Shaping a nanobody against molybdenum cofactor guanylyltransferase

How does a protein grip a surface that water already suits so well? Our site, on molybdenum cofactor guanylyltransferase from a Myxococcales bacterium, offers a helix bearing both acidic and basic side chains, next to a loop and a short strand with exposed backbone. A binder has to compensate for the water it strips from these groups. Every structure and binding effect described here comes from a model's prediction, and none is an experimental finding.

The target sequence is: MWVGIFIGGQSRRMGGFPKGLLEAPDGRRIIERVIDEAERALPAASIRLIGEHPAYGFLGLPQIADDPPGIGPLGGFLAALSAARDSAVQRLVILSCDLPYVGGPLIRRLAEFAPEAPAVAPVDAARGGGEARWQPFFGHYRVEPSLVAASALHASGRRSLQGLFANLEDAVELPLGDEERAQLRDWDSPLDRQS

The starting nanobody is: QVQLVESGGGLVQPGGSLRLSCAASGFPNGLRAMGWFRQDPGKEREFVAALYWSDGGTAYADSVKGRFTISRDNAKNTLYLQMNNPKPEDTAVYYCARVGGVRGGLSESDVLYWGQGTQVTVSS

Co-folded model of the target and the binder:
């Protein structure tokens, strides 16, 4: 199993501050806390960064460049799923680098829930009349069916990761209690706010 | 299996020097961030020094700055603590640790894996 921590494909934008380097409530950089909680939850998993940014080089973790570049987060998903397949890895957990409150028990629940499903992720209830939305940056993916679905999405010219879940007929919602939703709330996460 | 094995502890005179070593193995994601802590009997373990394995960035407790140097040998997967000019208050059990990040003020809650410890005694 791999854990992919999504840092984005910002090799073209050198002026943007890498959000994973902001301090978490415990005084650690957010991405370092996410890595620690993932290692506690899944001590045998190999950790990769999805995306490339020089500011994360101090972590000493492999970075997976977007492929294709320039198509938003789908390029990161395609690259990570392809690299996992090429390494004979069957399951990939994808985490946002900007989860300052996430705990290891919730990451472990994500990794263990509905292991037969092609993908597992939470769904946020609609606020203000919008549609309910999958949380692809807190997801557990079977590599082969997810790569097929992501490739089909890309081939159709669509880029939204919500469309990925539409192409995964048997994807399963990870049910969350209120305290678990609070662990995923990052009201300042640019990945969650950027559309 | 993750292992951290300390060595090099012992008796040292004030103003002398001692080098601690920590051999690391079994880490699937590499050593990322490593450190040294120490413990007086009956107290919590206190931070001494830490480094990022990849770029060598360091942090030190104020009590050891300028006297102790943390370093690593990447080829041997070994962390070092060079203890120069030790004082009687440096007497403690020293622990190698895998830590979540490198900054001053680390605590026991920042440690993911502990070694078994090695005794350092600074005689008068």
């Amino acid at each position: 199993m791999w854990v992919g921590i999504f840092i984005g494909g910002q090799s073209r934008r050198m002026g943007g501050f890498p959000k994973g380097l902001l301090e978490a409530p415990d005084g650690r950089r957010i991405i370092e806390r996410v890595i620690d909680e993932a290692e506690r939850a899944l001590p045998a998993a190999s950790i990769r960064l999805i995306g490339e940014h020089p500011a994360y080089g101090f972590l000493g973790l492999p970075q997976i460049a977007d492929d294709p570049p320039g198509i938003g987060p789908l390029g990161g998903f395609l690259a990570a799923l392809s690299a996992a397949r090429d390494s004979a890895v069957q399951r990939l957990v994808i985490l946002s680098c900007d989860l300052p409150y996430v705990g290891g028990p919730l990451i472990r629940r994500l990794a263990e829930f509905a292991p037969e499903a092609p993908a597992v992720a939470p769904v946020d209830a609609a606020r203000g009349g919008g549609e309910a939305r999958w949380q692809p940056f807190f997801g557990h993916y079977r590599v082969e069916p997810s790569l097929v679905a992501a490739s089909a999405l890309h081939a159709s010219g669509r880029r939204s990761l919500q469309g990925l879940f539409a192409n995964l007929e048997d994807a399963v919602e990870l049910p969350l209690g209120d305290e678990e939703r609070a662990q995923l709330r990052d009201w300042d996460s640019p990945l969650d706010r950027q559309s | 299996q993750v292992q951290l094995v300390e060595s090099g502890g012992g008796l040292v005179q004030p103003g002398g020097s001692l080098r601690l070593s920590c051999a690391a193995s079994g880490f699937p994601n590499g050593l990322r961030a490593m450190g040294w802590f120490r413990q007086d009997p009956g107290k919590e373990r206190e931070f001494v020094a830490a480094l990022y394995w990849s770029d060598g960035g360091t942090a030190y407790a104020d009590s050891v700055k300028g006297r102790f140097t943390i370093s690593r040998d990447n080829a041997k997967n070994t962390l070092y603590l060079q203890m120069n000019n030790p004082k009687p208050e440096d007497t403690a059990v020293y622990y190698c640790a895998r830590v979540g990040g490198v900054r001053g003020g680390l605590s026991e809650s920042d440690v993911l894996y502990w070694g078994q410890g090695t005794q350092v005694t600074v005689s008068s």

Numbering runs sequentially along each chain, without an antibody scheme. At the outset, the binder's CDR1 loop meets the target's strand at Ser46 and Ile47, CDR2 lies against target Phe58, and CDR3 reaches the helix carrying Asp36, Glu39 and Arg40. Each round makes replacements in the best design so far, which we call the template.

We begin with A33N in CDR1, where the alanine has no lasting contact with the target. The variant ranks higher and becomes the template. Asn33 makes no lasting contact either, but the pose shifts. Binder Val2 settles against target Pro43, and binder Pro28 against Ala44 and Ala45, while binder Arg32 leaves Ile35 and gives up its salt bridges to Asp36 and Glu39. The benefit is probably indirect, arising from how the loops sit.

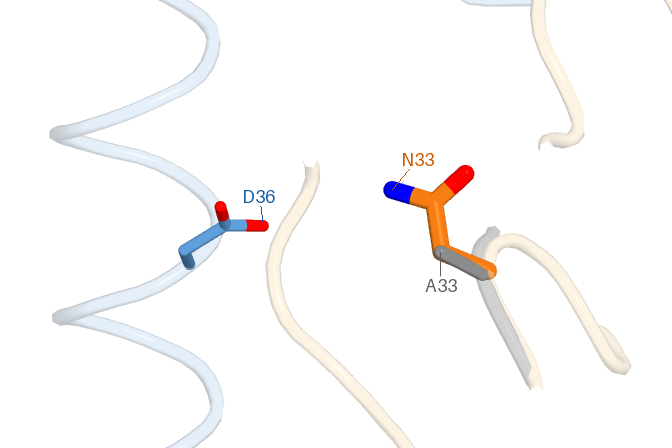
A33N near target Asp36, with the old binder overlaid on the new pose, the old side chain gray, the new one orange and the target blue. Only one of the repeated predictions is pictured each time, with dashes for its possible hydrogen bonds; the text counts only contacts that most of the models share.

Round two makes N29V. This CDR1 asparagine hydrogen-bonds to the backbone of target Ala45 and Ile47 and rests against Ile47. The replacement is predicted to be very harmful, and the binder can no longer be placed with confidence. Valine's side chain cannot form hydrogen bonds, so the likely cost is the attachment to that exposed backbone.

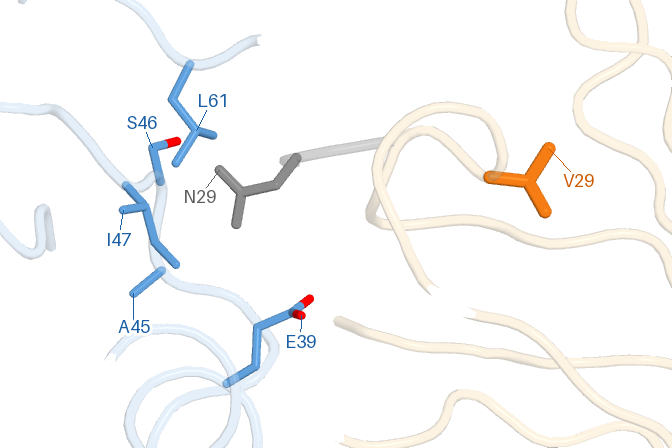
N29V overlaid on the earlier pose, with target Glu39, Ala45, Ser46, Ile47 and Leu61.

Next come R98I and L112P, both in CDR3. Arg98 forms a salt bridge with target Glu39, and Leu112 lies against target Asp36 and Arg40. The pair comes out far behind in the prediction, with no reliable pose. Removing the charge could be responsible, as could a proline bending the loop, and we cannot separate them here.

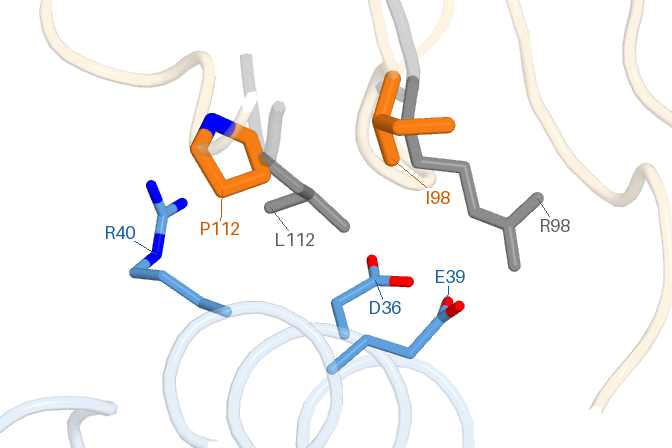
R98I and L112P overlaid on the earlier pose, with target Asp36, Glu39 and Arg40.

Round four makes R98K alone, changing the partner of target Glu39 to another basic residue. This is expected to hurt. Lysine keeps the salt bridge, but its neighbours rearrange: binder Asn29 gains a hydrogen bond to Glu39, and binder Arg32 trades its bond to the target's Leu59 backbone for salt bridges with Asp36 and Glu39. These contacts do not readily explain the setback.

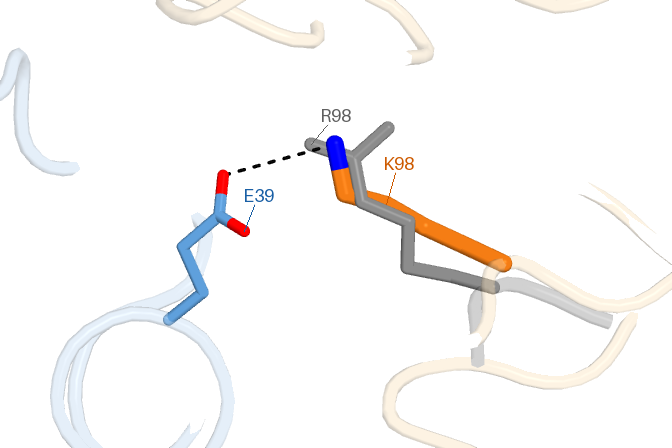
R98K beside target Glu39.

With G101W, we replace a CDR3 glycine whose backbone hydrogen-bonds to target Asp36. The change is predicted to be harmless but no real advance, so the template stays. Tryptophan spreads over target Asp26, Gly27, Arg28 and Glu32, while the backbone bond disappears and binder Val2 and Pro28 lose packing across the site. The gains and losses may simply cancel.

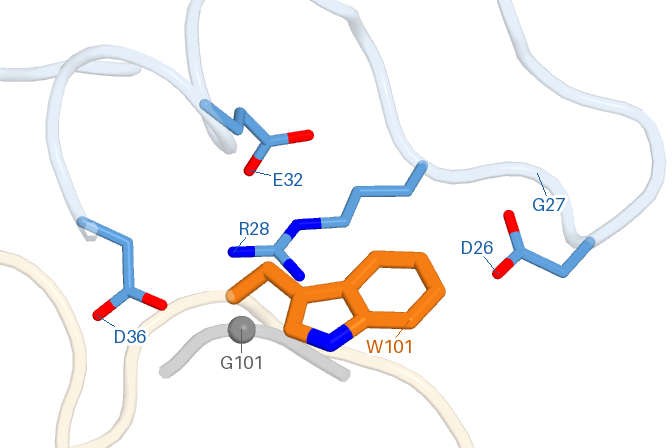
G101W with target Asp26, Gly27, Arg28, Glu32 and Asp36.

Further along CDR3, G105R replaces a glycine that has no regular partner on the target. The result is a better predicted binder, and Arg105 is carried forward. The arginine finds no regular partner either, so the contacts offer no explanation. It might restrict a flexible loop, or add long-range attraction to the site's acidic residues.

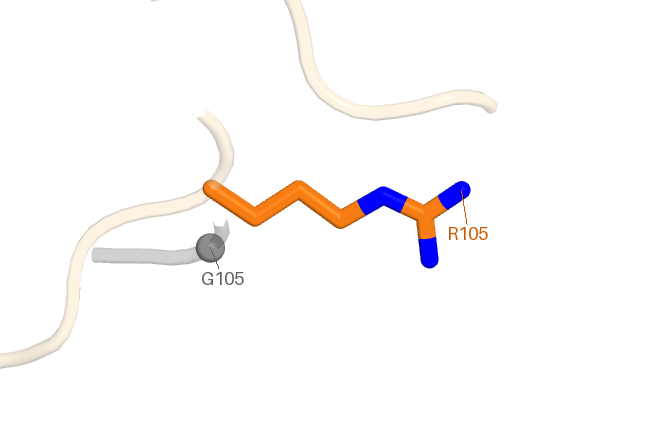
G105R, with no target residue close enough to be drawn.

Round seven applies R98K to this new template, in which Arg98 still pairs with target Glu39. The variant ranks much lower. Lysine holds the salt bridge, and binder Asn29 and Arg32 rearrange as before, but now Trp53 in CDR2 also comes away from target Leu59 and Gly60. That further loss may account for the larger penalty.

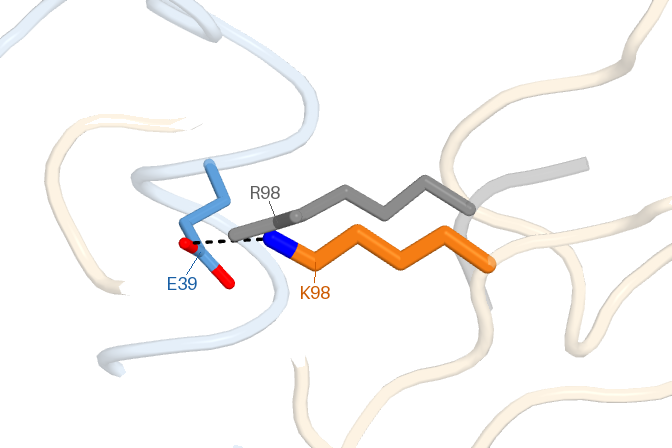
R98K and the target's Glu39.

Now take V111Y with L112D. In CDR3, the Val111 backbone hydrogen-bonds to target Arg40, and Leu112 leans on Asp36 and Arg40. Together the replacements are expected to hurt badly, and no trustworthy pose emerges. An aspartate next to target Asp36 could be repelled, though the bulky tyrosine may also disturb the loop.

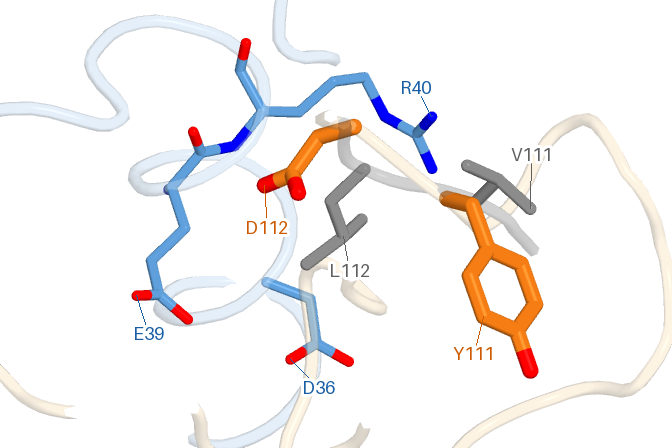
V111Y and L112D overlaid on the earlier pose, with target Asp36, Glu39 and Arg40.

Round nine combines S54P and R98K. Ser54, in CDR2, has no persistent target contact in this template, while Arg98 bridges to target Glu39. The combination comes out ahead in the prediction, and both replacements enter the template. Lys98 keeps the bridge, binder Asn29 adds a hydrogen bond to Glu39, and Pro54 makes no persistent contact. Binder Trp53 loses target Gly60, yet both it and Arg32 stay on target Leu59. Since R98K alone does so poorly on the same template, the proline makes the difference, perhaps by steadying CDR2. Whether it would help without the lysine is untested.

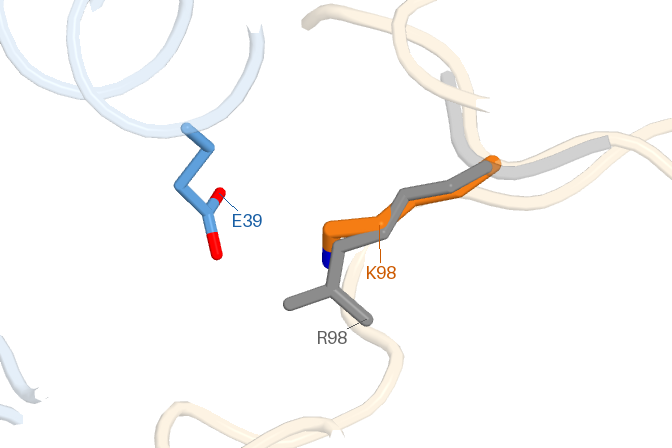
The R98K replacement of this pair, facing target Glu39.

L112H puts histidine in place of the leucine that lies across target Asp36 and Arg40. We get a far poorer predicted binder. Histidine touches Arg40 but not Asp36, the backbone bonds from binder Ser109 and Val111 to Arg40 vanish, and binder Val102 leaves target Arg28. A flat, polar ring apparently fails to seat this stretch of CDR3 as leucine does.

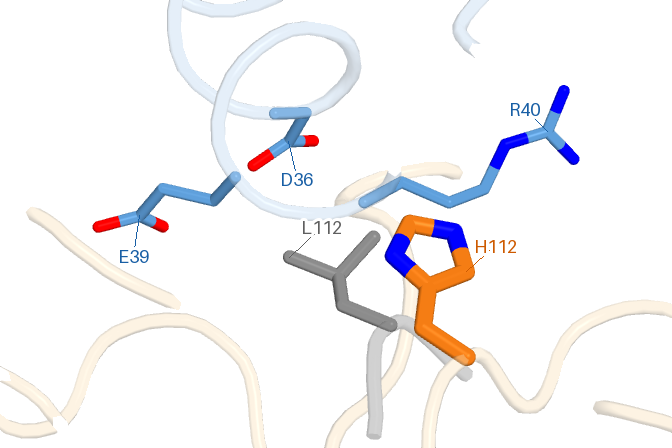
L112H with target Asp36, Glu39 and Arg40.

In round eleven, G101R changes the glycine whose backbone bonds to target Asp36. It is predicted to be strongly harmful. Arg101 holds on to nothing in the target, and although binder Pro54 gains target Phe58, binder Val2, Trp53 and Val102 all lose packing. Tryptophan is tolerated here on an earlier template, so size alone is an unlikely cause. A positive charge near target Arg28 may be the trouble.

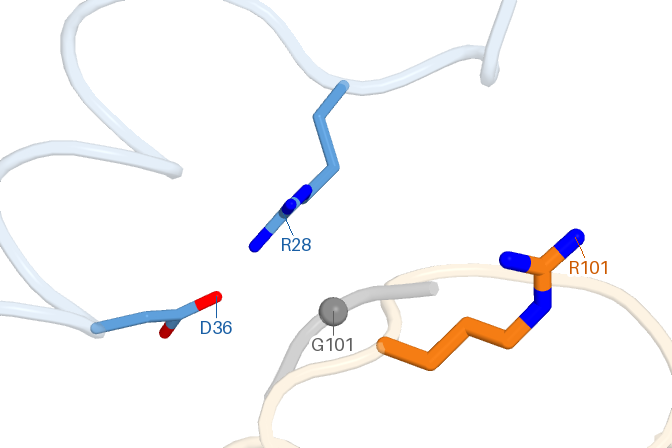
G101R with target Arg28 and Asp36.

We turn to L112R, again at the leucine resting on target Asp36 and Arg40. This design falls far behind in the prediction. The arginine forms a salt bridge with Asp36 and a hydrogen bond to its backbone, which looks attractive, but it also presses its charge close to Arg40. Repulsion, along with the loss of leucine's nonpolar fit, plausibly outweighs the new bonds.

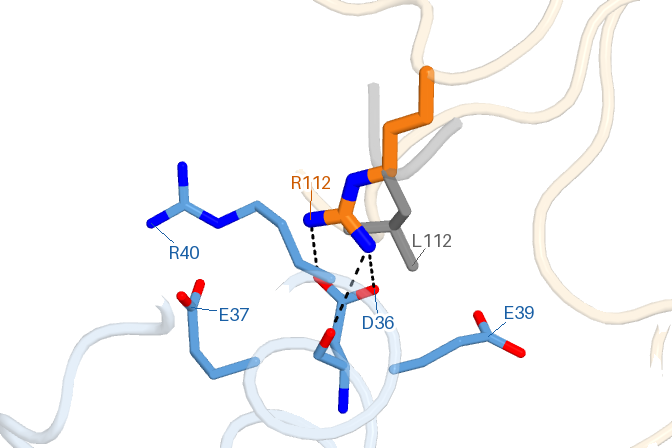
L112R with target Asp36, Glu37, Glu39 and Arg40.

G100N alters a CDR3 glycine that only grazes target Asp36. The variant ranks about level with the template and is not kept. Asparagine reaches target Arg28 and Asp36, but forms no hydrogen bond with them, so the added contact may just repay the cost of shedding water.

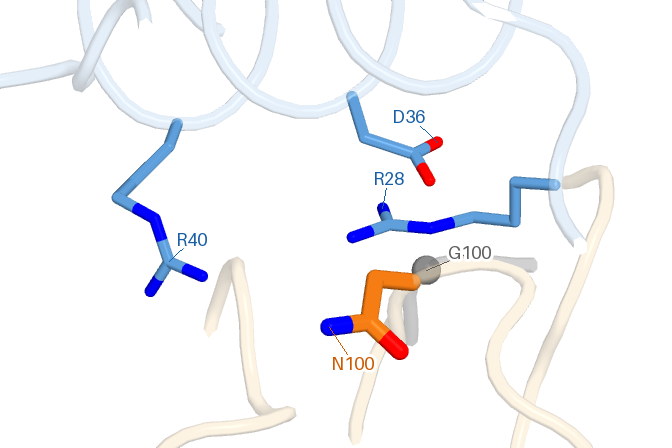
G100N with target Arg28, Asp36 and Arg40.

Round fourteen pairs F27Y with L112A. Phe27 in CDR1 brushes target Pro43, and Leu112 covers target Asp36 and Arg40. The pair is expected to hurt a great deal. Tyr27 remains marginal, Ala112 reaches only Arg40, and binder Asn29 loses its bond to target Glu39. Given the other results at 112, the shortened side chain is the likelier cause, though this round does not isolate it.

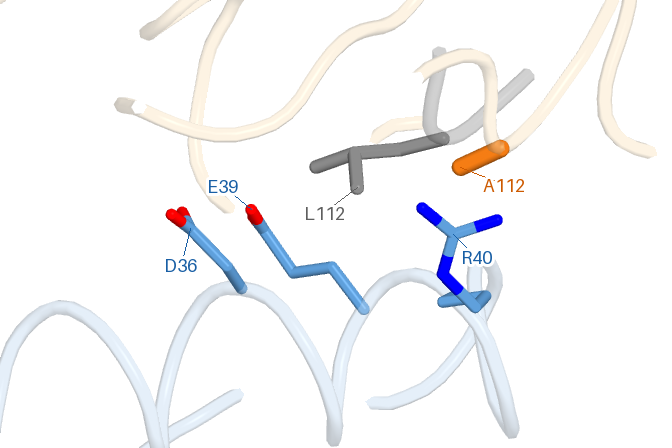
L112A with target Asp36, Glu39 and Arg40.

Consider K98V together with Y113R. In CDR3, Lys98 pairs with target Glu39, and Tyr113 sits against target Pro43. The design ranks far lower. Arg113 keeps the contact with Pro43 and bonds to the backbone of target Arg40, but Val98 loses touch with the target, and binder Val2 and Pro28 give up packing. The missing salt bridge is a reasonable suspect, although either replacement could contribute.

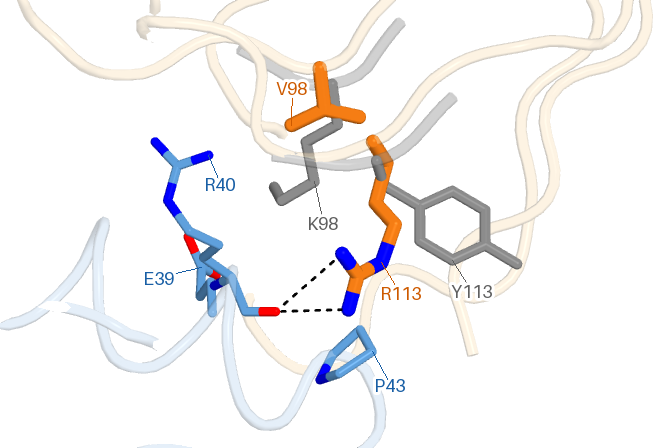
K98V and Y113R with target Glu39, Arg40 and Pro43.

Round sixteen makes P28I and L112P. Pro28 in CDR1 nestles against target Ala44, Ala45 and Ser46, while Leu112 meets the helix at Asp36 and Arg40. This is a much poorer predicted binder, whose position on the target is uncertain. One loop loses a proline and another gains one, so either backbone could be reshaped.

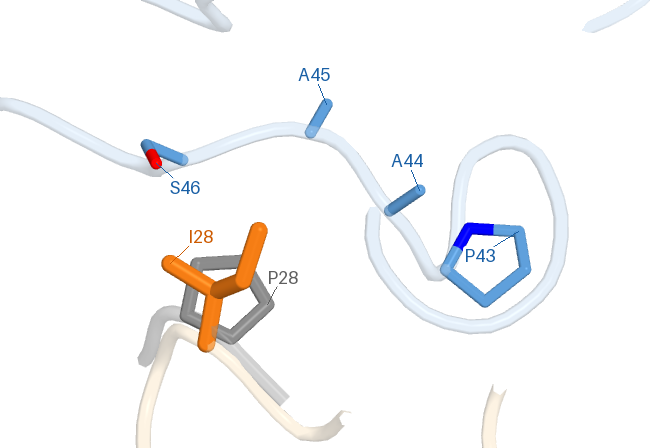
P28I overlaid on the earlier pose, with target Pro43, Ala44, Ala45 and Ser46.

V111E changes the CDR3 valine that bonds to target Arg40 through its backbone. The replacement is predicted to be severely harmful, leaving no dependable pose to inspect. Glutamate has the same backbone and might have been expected to suit a nearby arginine. Perhaps the nonpolar, branched valine supports the loop shape that presents this backbone to the target.

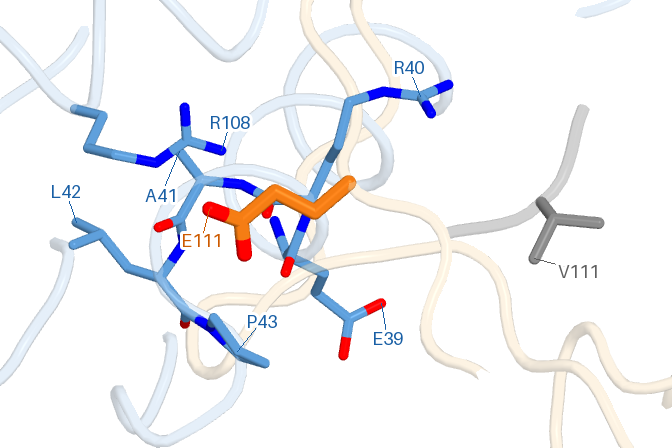
V111E overlaid on the earlier pose, with target Glu39 through Pro43 and Arg108.

Round eighteen tries G100S, at the glycine lightly touching target Asp36. It is expected neither to help nor to hurt, and the template is unchanged. Serine makes fuller contact with Asp36. As with asparagine, there seems to be room for a small polar side chain, but little to gain from it.

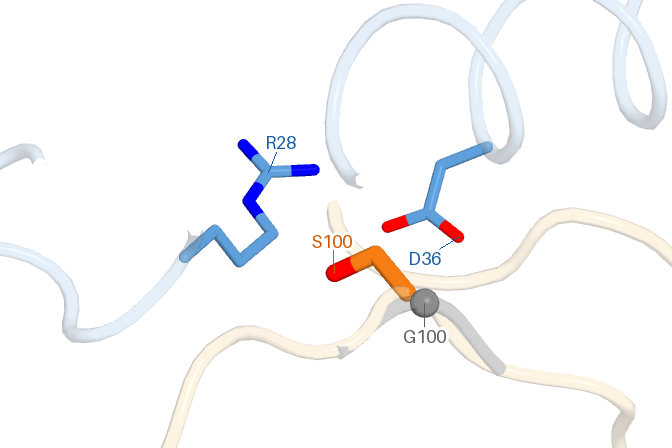
G100S with target Arg28 and Asp36.

The best design is therefore the one from round nine, carrying A33N, S54P, R98K and G105R. It is a far better predicted binder than the start, and its interface is modelled with confidence.

Its sequence is: QVQLVESGGGLVQPGGSLRLSCAASGFPNGLRNMGWFRQDPGKEREFVAALYWPDGGTAYADSVKGRFTISRDNAKNTLYLQMNNPKPEDTAVYYCAKVGGVRGRLSESDVLYWGQGTQVTVSS

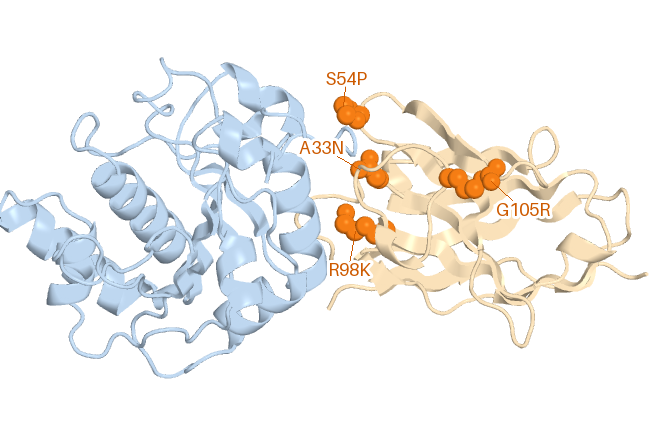
The whole final complex, with the target pale blue, the binder pale orange and the side chains changed by A33N, S54P, R98K and G105R as orange spheres.

So what does this target want from a binder? Along its loop and strand, the predictions favor an asparagine at binder position 29, bonding to the backbone of Ala45 and Ile47, with binder Val2, Pro28 and Tyr113 covering target Pro43 through Ser46. At the helix, they favor a positive charge at binder position 98 facing Glu39, with lysine coming out ahead only in the company of Pro54. They also favor leucine at 112 across target Asp36 and Arg40, and valine at 111, whose backbone joins that of binder Ser109 in holding Arg40. Binder Arg32 and Trp53 complete the interface at target Leu59.

The predictions argue against valine at binder position 29, arginine at 101, glutamate at 111, and polar or charged substitutes for Leu112. Extra contact from positions 100 and 101 brings no expected gain. They do favor Asn33, Pro54 and Arg105, none of which steadily touches the target, so the loop positions around the contacts deserve as much attention as the contacts themselves.